The target is the ribonuclease P protein component from Butyrivibrio: MKSLRKSHEFKNVYNNGRSIADRYLVLYVWENKTQDSYLGISCSKKIGNSVVRHHFARLIREIVRLHEQMFNSGLNIVVVARSASKDADYHTLEDSFLKLMARAHLMQNSEQV

The starting binder is an antibody Fv: VH: EVKLLESGPGLVAPSESLSITCTISGFDLTNASISWIRQPPGKGLEWLGVILYNGNKVFNSLFKSRLSITRDNSKSQVFLEMDSLQTDDTAMYYCAKTKEFMGINYWGQGTSVTVSS VL: EIVMTQSPKFMSTSIGDRVNITCKATQNVGDQVTWYQQKPGQSPQALIFLADLQNTGVPARFTGSGSGTDFTLTINNVKSEDLADYFCLQNREPPFTFGSGTKLEIK

Structure prediction before any mutation:
Amino acid sequence: MKSLRKSHEFKNVYNNGRSIADRYLVLYVWENKTQDSYLGISCSKKIGNSVVRHHFARLIREIVRLHEQMFNSGLNIVVVARSASKDADYHTLEDSFLKLMARAHLMQNSEQV
Amino acid sequence: EVKLLESGPGLVAPSESLSITCTISGFDLTNASISWIRQPPGKGLEWLGVILYNGNKVFNSLFKSRLSITRDNSKSQVFLEMDSLQTDDTAMYYCAKTKEFMGINYWGQGTSVTVSS
Amino acid sequence: EIVMTQSPKFMSTSIGDRVNITCKATQNVGDQVTWYQQKPGQSPQALIFLADLQNTGVPARFTGSGSGTDFTLTINNVKSEDLADYFCLQNREPPFTFGSGTKLEIK
């Protein structure tokens, strides 16, 4: 997936997208009507120092990289860390992310093309 | 900018029906869920119900028998209908954009409804 | 129906003070509590989602905490513009229910 980088790109997802959350993450998702998908990662200084925040971002990018073929196309996704993510490992965040995507009906059907 | 604007009758006679229109701008109604909330004078807020982005509806059971919530995505409008009004239905009525699984985010300015003969 | 019991009902405080407002739910609502500010003559504004997630544009001095049944809104370094009513909302189960409110006055 490509990256969201500019603040107005994040704002567009926040304003036009749907949101879903659990203990670890908030996902904002906007269907952009293209074939390209974009990922933004938001981690407040309240979550931790720059080491903690970069670690969170690396985990999310890896989860997305390994699973993005399973996602619907044309998604602008912003992943927001919640306080419980500070100490969460890869497997915990992976389970959280994938369950949220499934609950929001953003996963492709595994039976058909 | 995200905006919601309620338009209602102001005054309703007892036993009559209430109709309020919520007109939205600054976001796409087709992907949004809209709640209705009221605040009686000097009292707390009461959640009336929600119409979800997929058209499904959830009502507060206290009002379910006399409430209807509908939407017209092409007009960017959501409608509240309430039957058999009594004087204790006097309140400020709000429509509000609901973030699924996170609560109510953007509120309209409200419209005052008085039920009086 | 889940009842949200909010306290205090009234609070008089000074600029620069720290204020705590609590909500207790009759049932476990997880983290599905939202805090609102309603200034005189205005509609409510969301401060905190999901018990502890600050809404965009809200000053950092507003924080939320709690899970399960006990929730707290904290206002640090109170300012004159914080004169308002404050409400919690549970959005775990319909009907969604609000706390009775806290009126904050500034001395």

The site centres on target strands carrying R18 to A21, V26, Y28 and V80, bordered by polar N15 and N16 and basic K46, R82 and R103. Numbering runs sequentially along each chain, with no antibody scheme. All structures and binding effects here are computed, and none has been measured.

## Mutant 1

The starting design, our first incumbent, has no reliable modelled pose, so its contacts are unknown. What does heavy-chain Y53F do in CDR-H2?

Prediction: Computed binding is essentially unchanged, and the incumbent stays. F53 rests against target R18, and the hydroxyl seems dispensable at this stage.

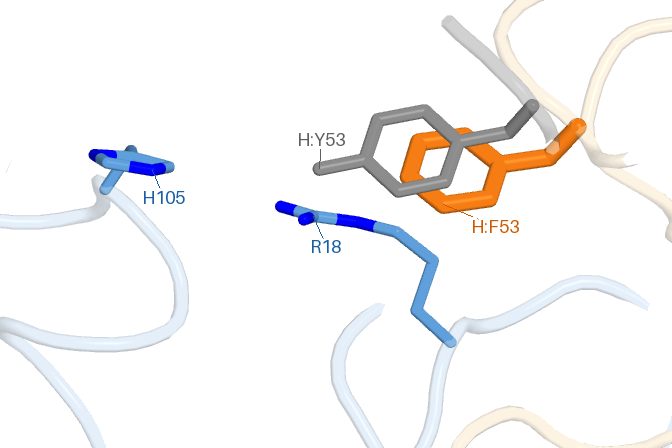
Heavy-chain Y53F, with the old side chain gray, the new one orange, and target R18 and H105 blue. Each close-up shows one of several predicted models, with close polar atoms joined by dashes; the text follows the consensus of the predictions, so the two can differ.

## Mutant 2

What if heavy-chain E100N replaces a CDR-H3 acid with a shorter amide?

Prediction: The mutation is expected to reduce affinity. The pose remains uncertain, so no contacts explain why.

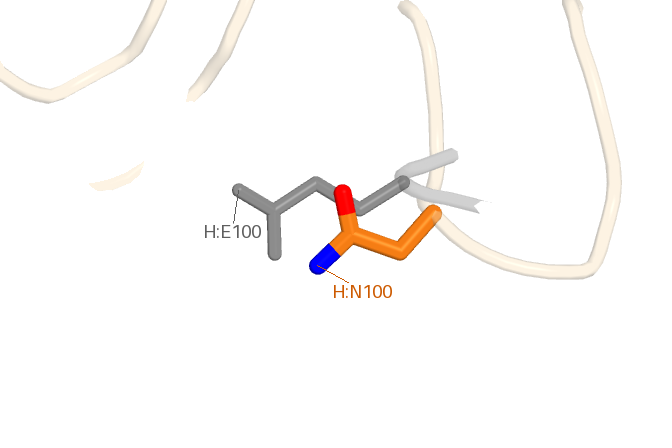
Heavy-chain E100N, with the old binder overlaid on the new pose and no target residue near enough to draw.

## Mutant 3

How does light-chain L53N, which makes a CDR-L2 position polar, fare?

Prediction: Computed binding goes down. Hydrophobic character may matter here, though no dependable pose supports that idea.

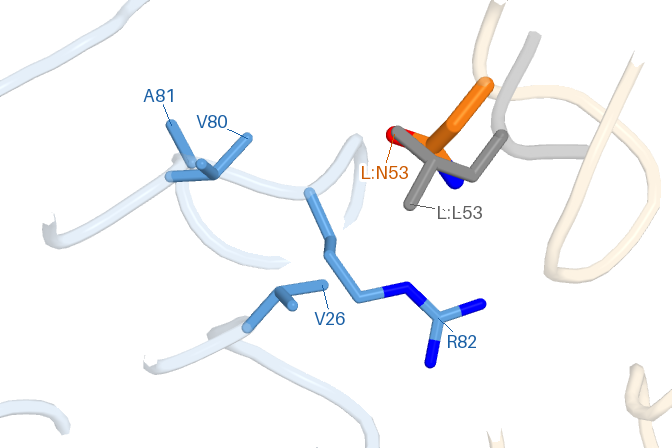
Light-chain L53N beside target V26, V80, A81 and R82.

## Mutant 4

Next door, what follows when light-chain D52T removes a negative charge?

Prediction: It is predicted to be damaging. An acid might suit this basic target, but the pose is still unresolved.

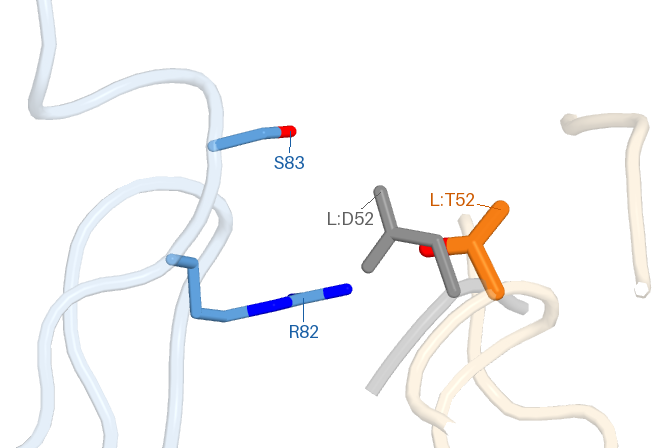
Light-chain D52T with target R82 and S83.

## Mutant 5

What does a smaller CDR-L2 side chain do in light-chain L50V?

Prediction: Valine is predicted to diminish binding. Without a settled pose, the cause is unclear.

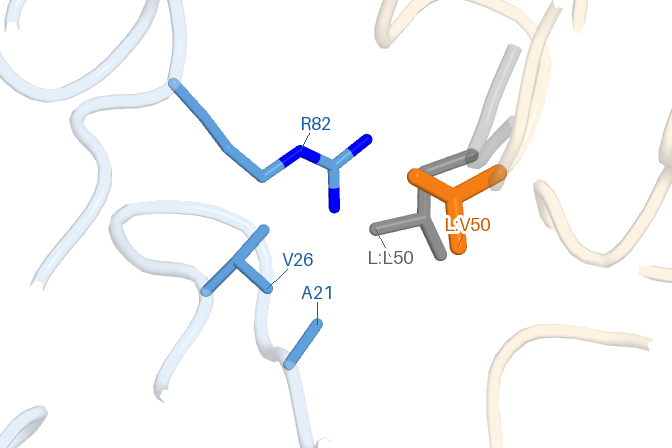
Light-chain L50V near target A21, V26 and R82.

## Mutant 6

What does an aromatic ring do there, in light-chain L50Y?

Prediction: This mutant is expected to enhance affinity and becomes the incumbent. A clear pose emerges, with Y50 lying against target S19, I20, A21 and V26. It hydrogen-bonds to the S19 side chain and the S19 and I20 backbone, while its own backbone bonds to target R82. Tyrosine's reach and hydroxyl probably help anchor the strand.

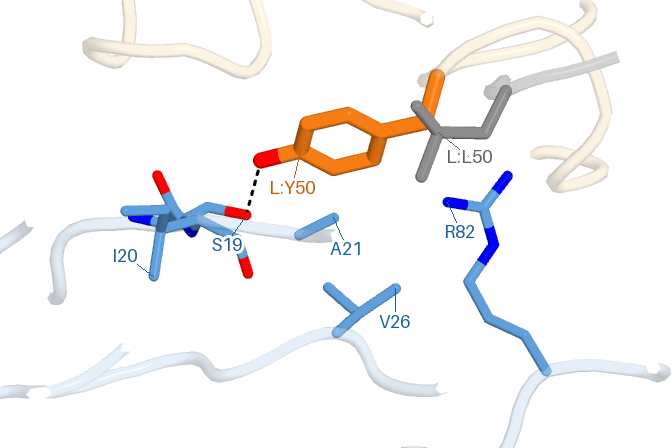
Light-chain L50Y with target S19, I20, A21, V26 and R82.

## Mutant 7

Heavy-chain M102, in CDR-H3, sits against target S19 and Y28. What does M102L do?

Prediction: Computed binding drops sharply, and the pose becomes uncertain. Branched leucine may not fit where flexible methionine does.

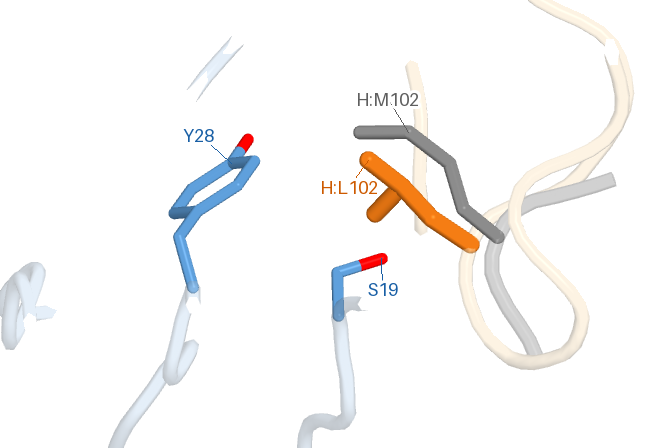
Heavy-chain M102L beside target S19 and Y28.

## Mutant 8

The backbone of heavy-chain D28, in CDR-H1, hydrogen-bonds to target N16. Light-chain L53 grazes target V26 and Y28, and light-chain Q54 hydrogen-bonds to target K46. How does heavy-chain D28A fare with light-chain L53E and Q54N?

Prediction: The combination is predicted to be severely damaging, leaving no reliable pose. Charge near a hydrophobic patch or a shortened amide could contribute, but no mutation can be singled out.

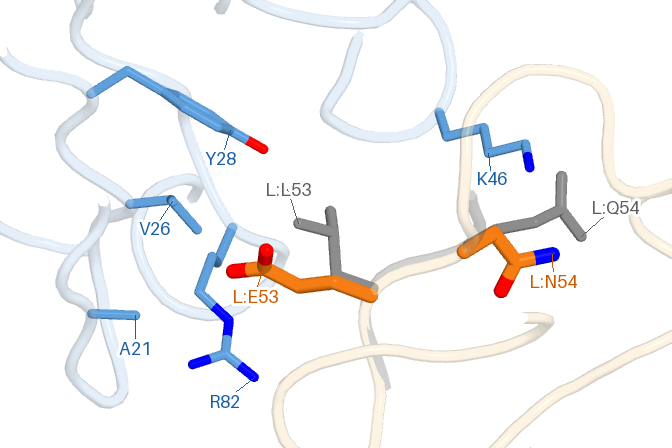
Light-chain L53E and Q54N overlaid on the earlier pose, with target A21, V26, Y28, K46 and R82.

## Mutant 9

Heavy-chain N56, in CDR-H2, makes no lasting target contact. What comes of N56K?

Prediction: Lysine is predicted to be tolerated, and the incumbent stays. K56 also makes no steady contact, which probably explains the indifference. Elsewhere, heavy-chain K99 gains packing against target S19, while light-chain Y50 loses its bond to the S19 backbone and its packing with target I20.

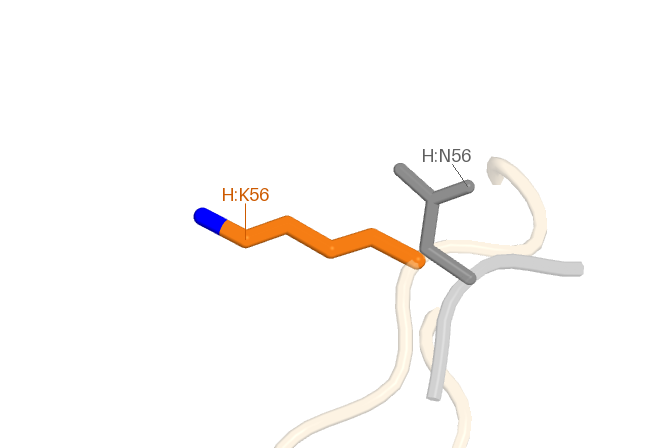
Heavy-chain N56K, with no target residue close enough to draw.

## Mutant 10

Heavy-chain E100 only brushes target S19. What happens with E100P?

Prediction: Proline is expected to reduce affinity greatly, and no clear pose survives. It may distort CDR-H3 or remove a useful backbone NH. The earlier loss with asparagine suggests that glutamate itself also matters.

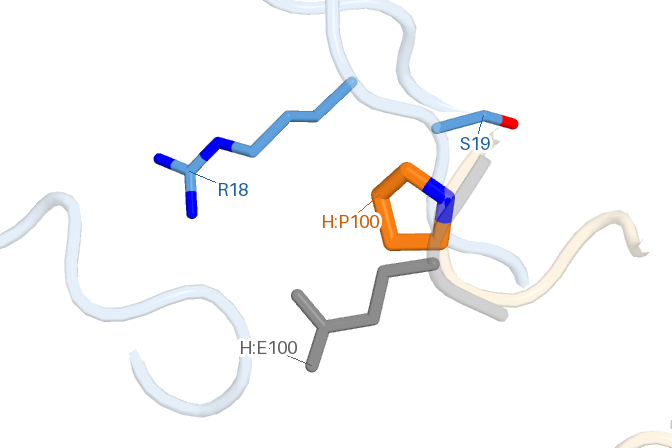
Heavy-chain E100P overlaid on the earlier pose, with target R18 and S19.

## Mutant 11

Heavy-chain T30 has no steady contact, heavy-chain F101 lies against target S19, I20 and R103, and light-chain Y50 holds the target strand around S19. What if heavy-chain T30S and F101D accompany the light-chain reversion Y50L?

Prediction: Computed binding goes up, and all three mutations pass into the incumbent. D101 packs against target I20, hydrogen-bonds to the A21 backbone and forms a salt bridge with R103. L50 gives up the strand contacts but keeps the backbone bond to target R82 and packs against it. S30 remains without a steady partner.

Heavy-chain V2 and Y106 now meet target N15, and heavy-chain K99 meets target S19. The salt bridge plausibly drives the gain, although this mutant does not isolate it.

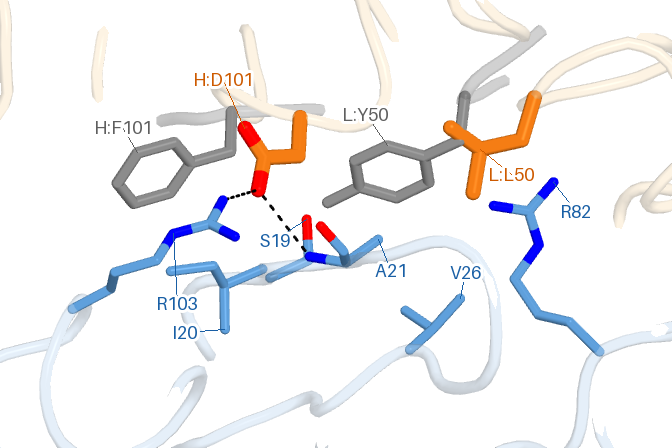
Light-chain Y50L and heavy-chain F101D with target S19, I20, A21, V26, R82 and R103.

## Mutant 12

Heavy-chain D101 engages target I20, A21 and R103. What does reversing its charge with D101K do?

Prediction: It is predicted to diminish binding severely, and the pose is no longer defined. Lysine probably repels target R103 and cannot accept a backbone hydrogen bond as aspartate can.

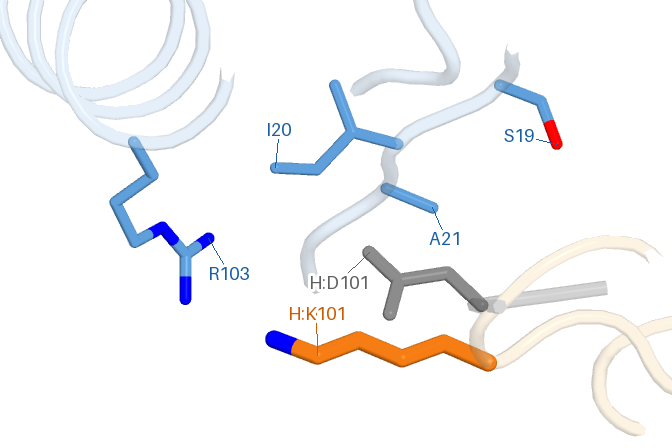
Heavy-chain D101K with target S19, I20, A21 and R103.

## Mutant 13

Light-chain L50 meets target R82 through packing and a backbone hydrogen bond. How does L50P fare?

Prediction: Computed binding falls steeply, with no trustworthy pose. Proline likely disrupts the backbone arrangement that holds R82.

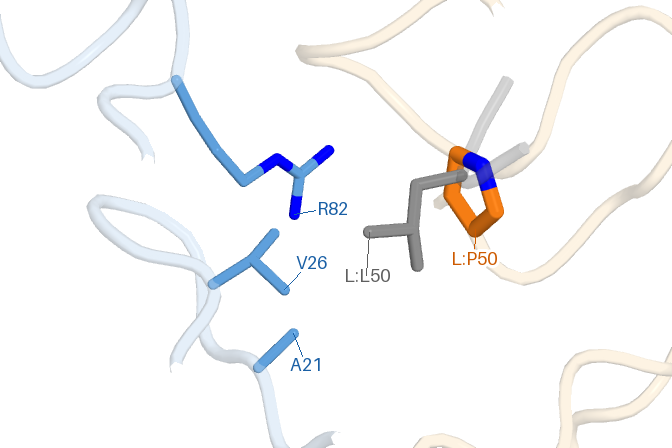
Light-chain L50P overlaid on the earlier pose, with target A21, V26 and R82.

## Mutant 14

Light-chain L53 lightly touches target V26 and V80. What about L53P?

Prediction: The mutation is expected to reduce affinity. P53 packs against target Y14, Y28 and V80. Heavy-chain D28 gains packing with target N16, light-chain A51 with target R82, and light-chain D52 bonds to target Y28. However, heavy-chain V2 and Y106 lose target N15. The interface seems to shift into a less favorable arrangement despite the new contacts.

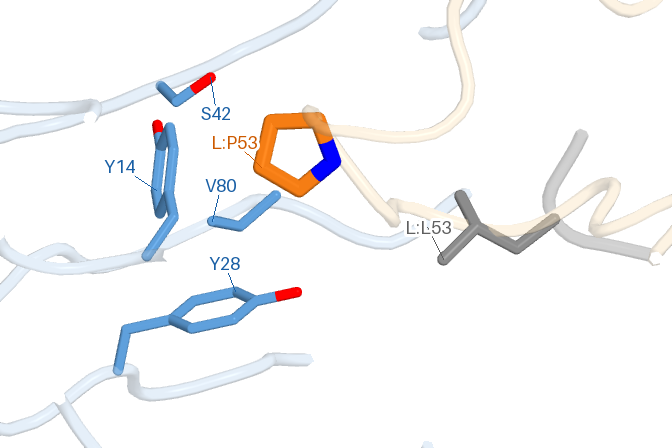
Light-chain L53P, with the old binder overlaid on the new pose, near target Y14, Y28, S42 and V80.

## Mutant 15

Heavy-chain G26 grazes target N16, heavy-chain D101 engages target I20, A21 and R103, and heavy-chain Y106 hydrogen-bonds to target N15. What do G26T, D101I and Y106F do together?

Prediction: The trio is predicted to be highly damaging, and the pose becomes unreliable. Losing the salt bridge is a likely cause, consistent with D101K, but the other mutations may contribute.

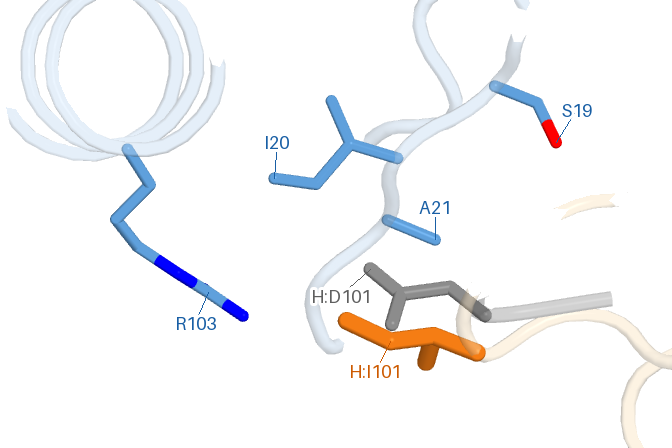
Heavy-chain D101I with target S19, I20, A21 and R103.

## Mutant 16

Heavy-chain Y106 bonds to target N15 from the end of CDR-H3. What does Y106T do?

Prediction: Threonine is predicted to be advantageous and joins the incumbent. T106 has no steady target contact, so contacts do not explain the gain. A smaller residue might let the loop settle better.

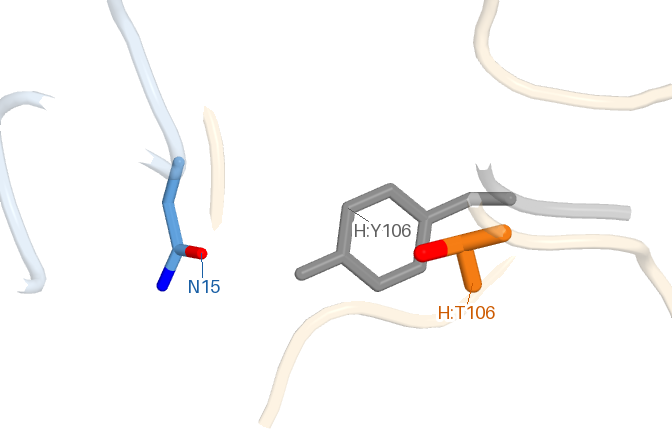
Heavy-chain Y106T near target N15.

## Mutant 17

Heavy-chain K99, in CDR-H3, hydrogen-bonds to the backbone of target Y14 and G17 and rests against S19. What follows from K99L?

Prediction: Leucine is predicted to boost binding, making this mutant the incumbent. L99 only skims target S19 and Y28. Perhaps partly burying lysine's charge costs more than its hydrogen bonds repay.

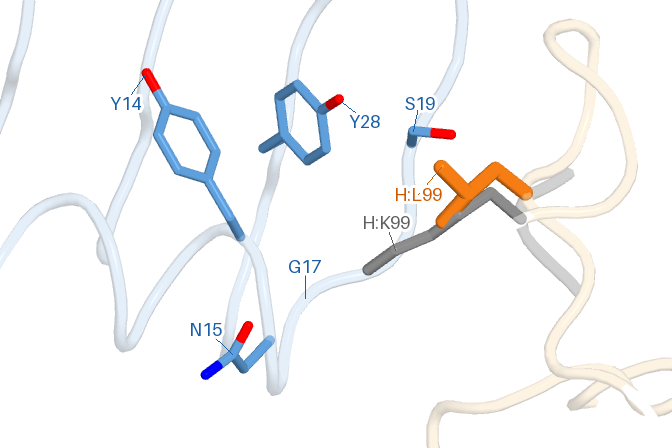
Heavy-chain K99L with target Y14, N15, G17, S19 and Y28.

## Mutant 18

Light-chain L53 makes glancing contact with target V26, V80 and A81. What does L53M do?

Prediction: Computed binding holds about level, and the incumbent stays. M53 packs against target V26, apparently serving as well as leucine.

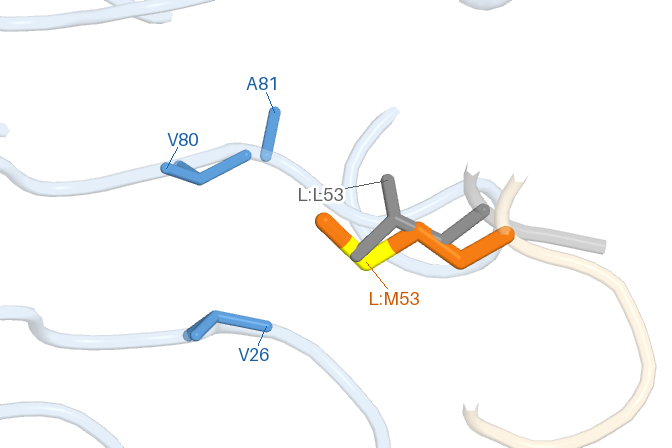
Light-chain L53M beside target V26, V80 and A81.

## The resulting design

The best design overall is mutant 17: VH: EVKLLESGPGLVAPSESLSITCTISGFDLSNASISWIRQPPGKGLEWLGVILYNGNKVFNSLFKSRLSITRDNSKSQVFLEMDSLQTDDTAMYYCAKTLEDMGINTWGQGTSVTVSS VL: EIVMTQSPKFMSTSIGDRVNITCKATQNVGDQVTWYQQKPGQSPQALIFLADLQNTGVPARFTGSGSGTDFTLTINNVKSEDLADYFCLQNREPPFTFGSGTKLEIK

It carries heavy-chain T30S, K99L, F101D and Y106T, with the light chain back at its starting sequence. Its computed binding is far better than the start's, and its interface is confidently modelled.

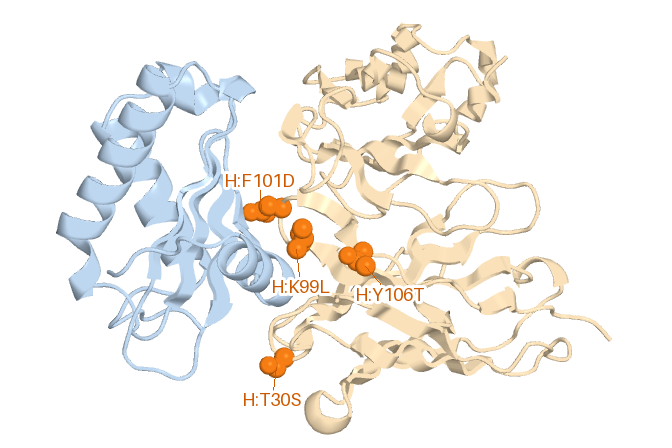
The final complex, with the target pale blue, the binder pale orange and side chains that differ from the start as orange spheres.

## What this target wants

The predictions favor a CDR-H3 that follows the target's strand. Heavy-chain E100 bonds through its backbone to target S19, a small acid at heavy-chain 101 reaches the target's A21 backbone and R103, and flexible heavy-chain M102 covers target V26 and Y28. Leucine is preferred to lysine at heavy-chain 99, and threonine to tyrosine at 106, although both sacrifice hydrogen bonds.

They also favor acids at the basic rim. Light-chain D31 pairs with target R82, which light-chain L50 also holds, and light-chain D52 bonds to target S83 and, through its backbone, K46. Light-chain 50 takes leucine or, in the earlier background, preferably tyrosine, while 53 suits leucine or methionine. Around the edge, heavy-chain V2 and K97 meet target N15, heavy-chain F27 and D28 meet target N16, and an aromatic ring at heavy-chain 53 rests against target R18.

The predictions argue against positive charge at heavy-chain 101, leucine at heavy-chain 102, valine at light-chain 50 and threonine at light-chain 52. They also disfavor asparagine or proline at heavy-chain 100 and light-chain 53, and proline at light-chain 50.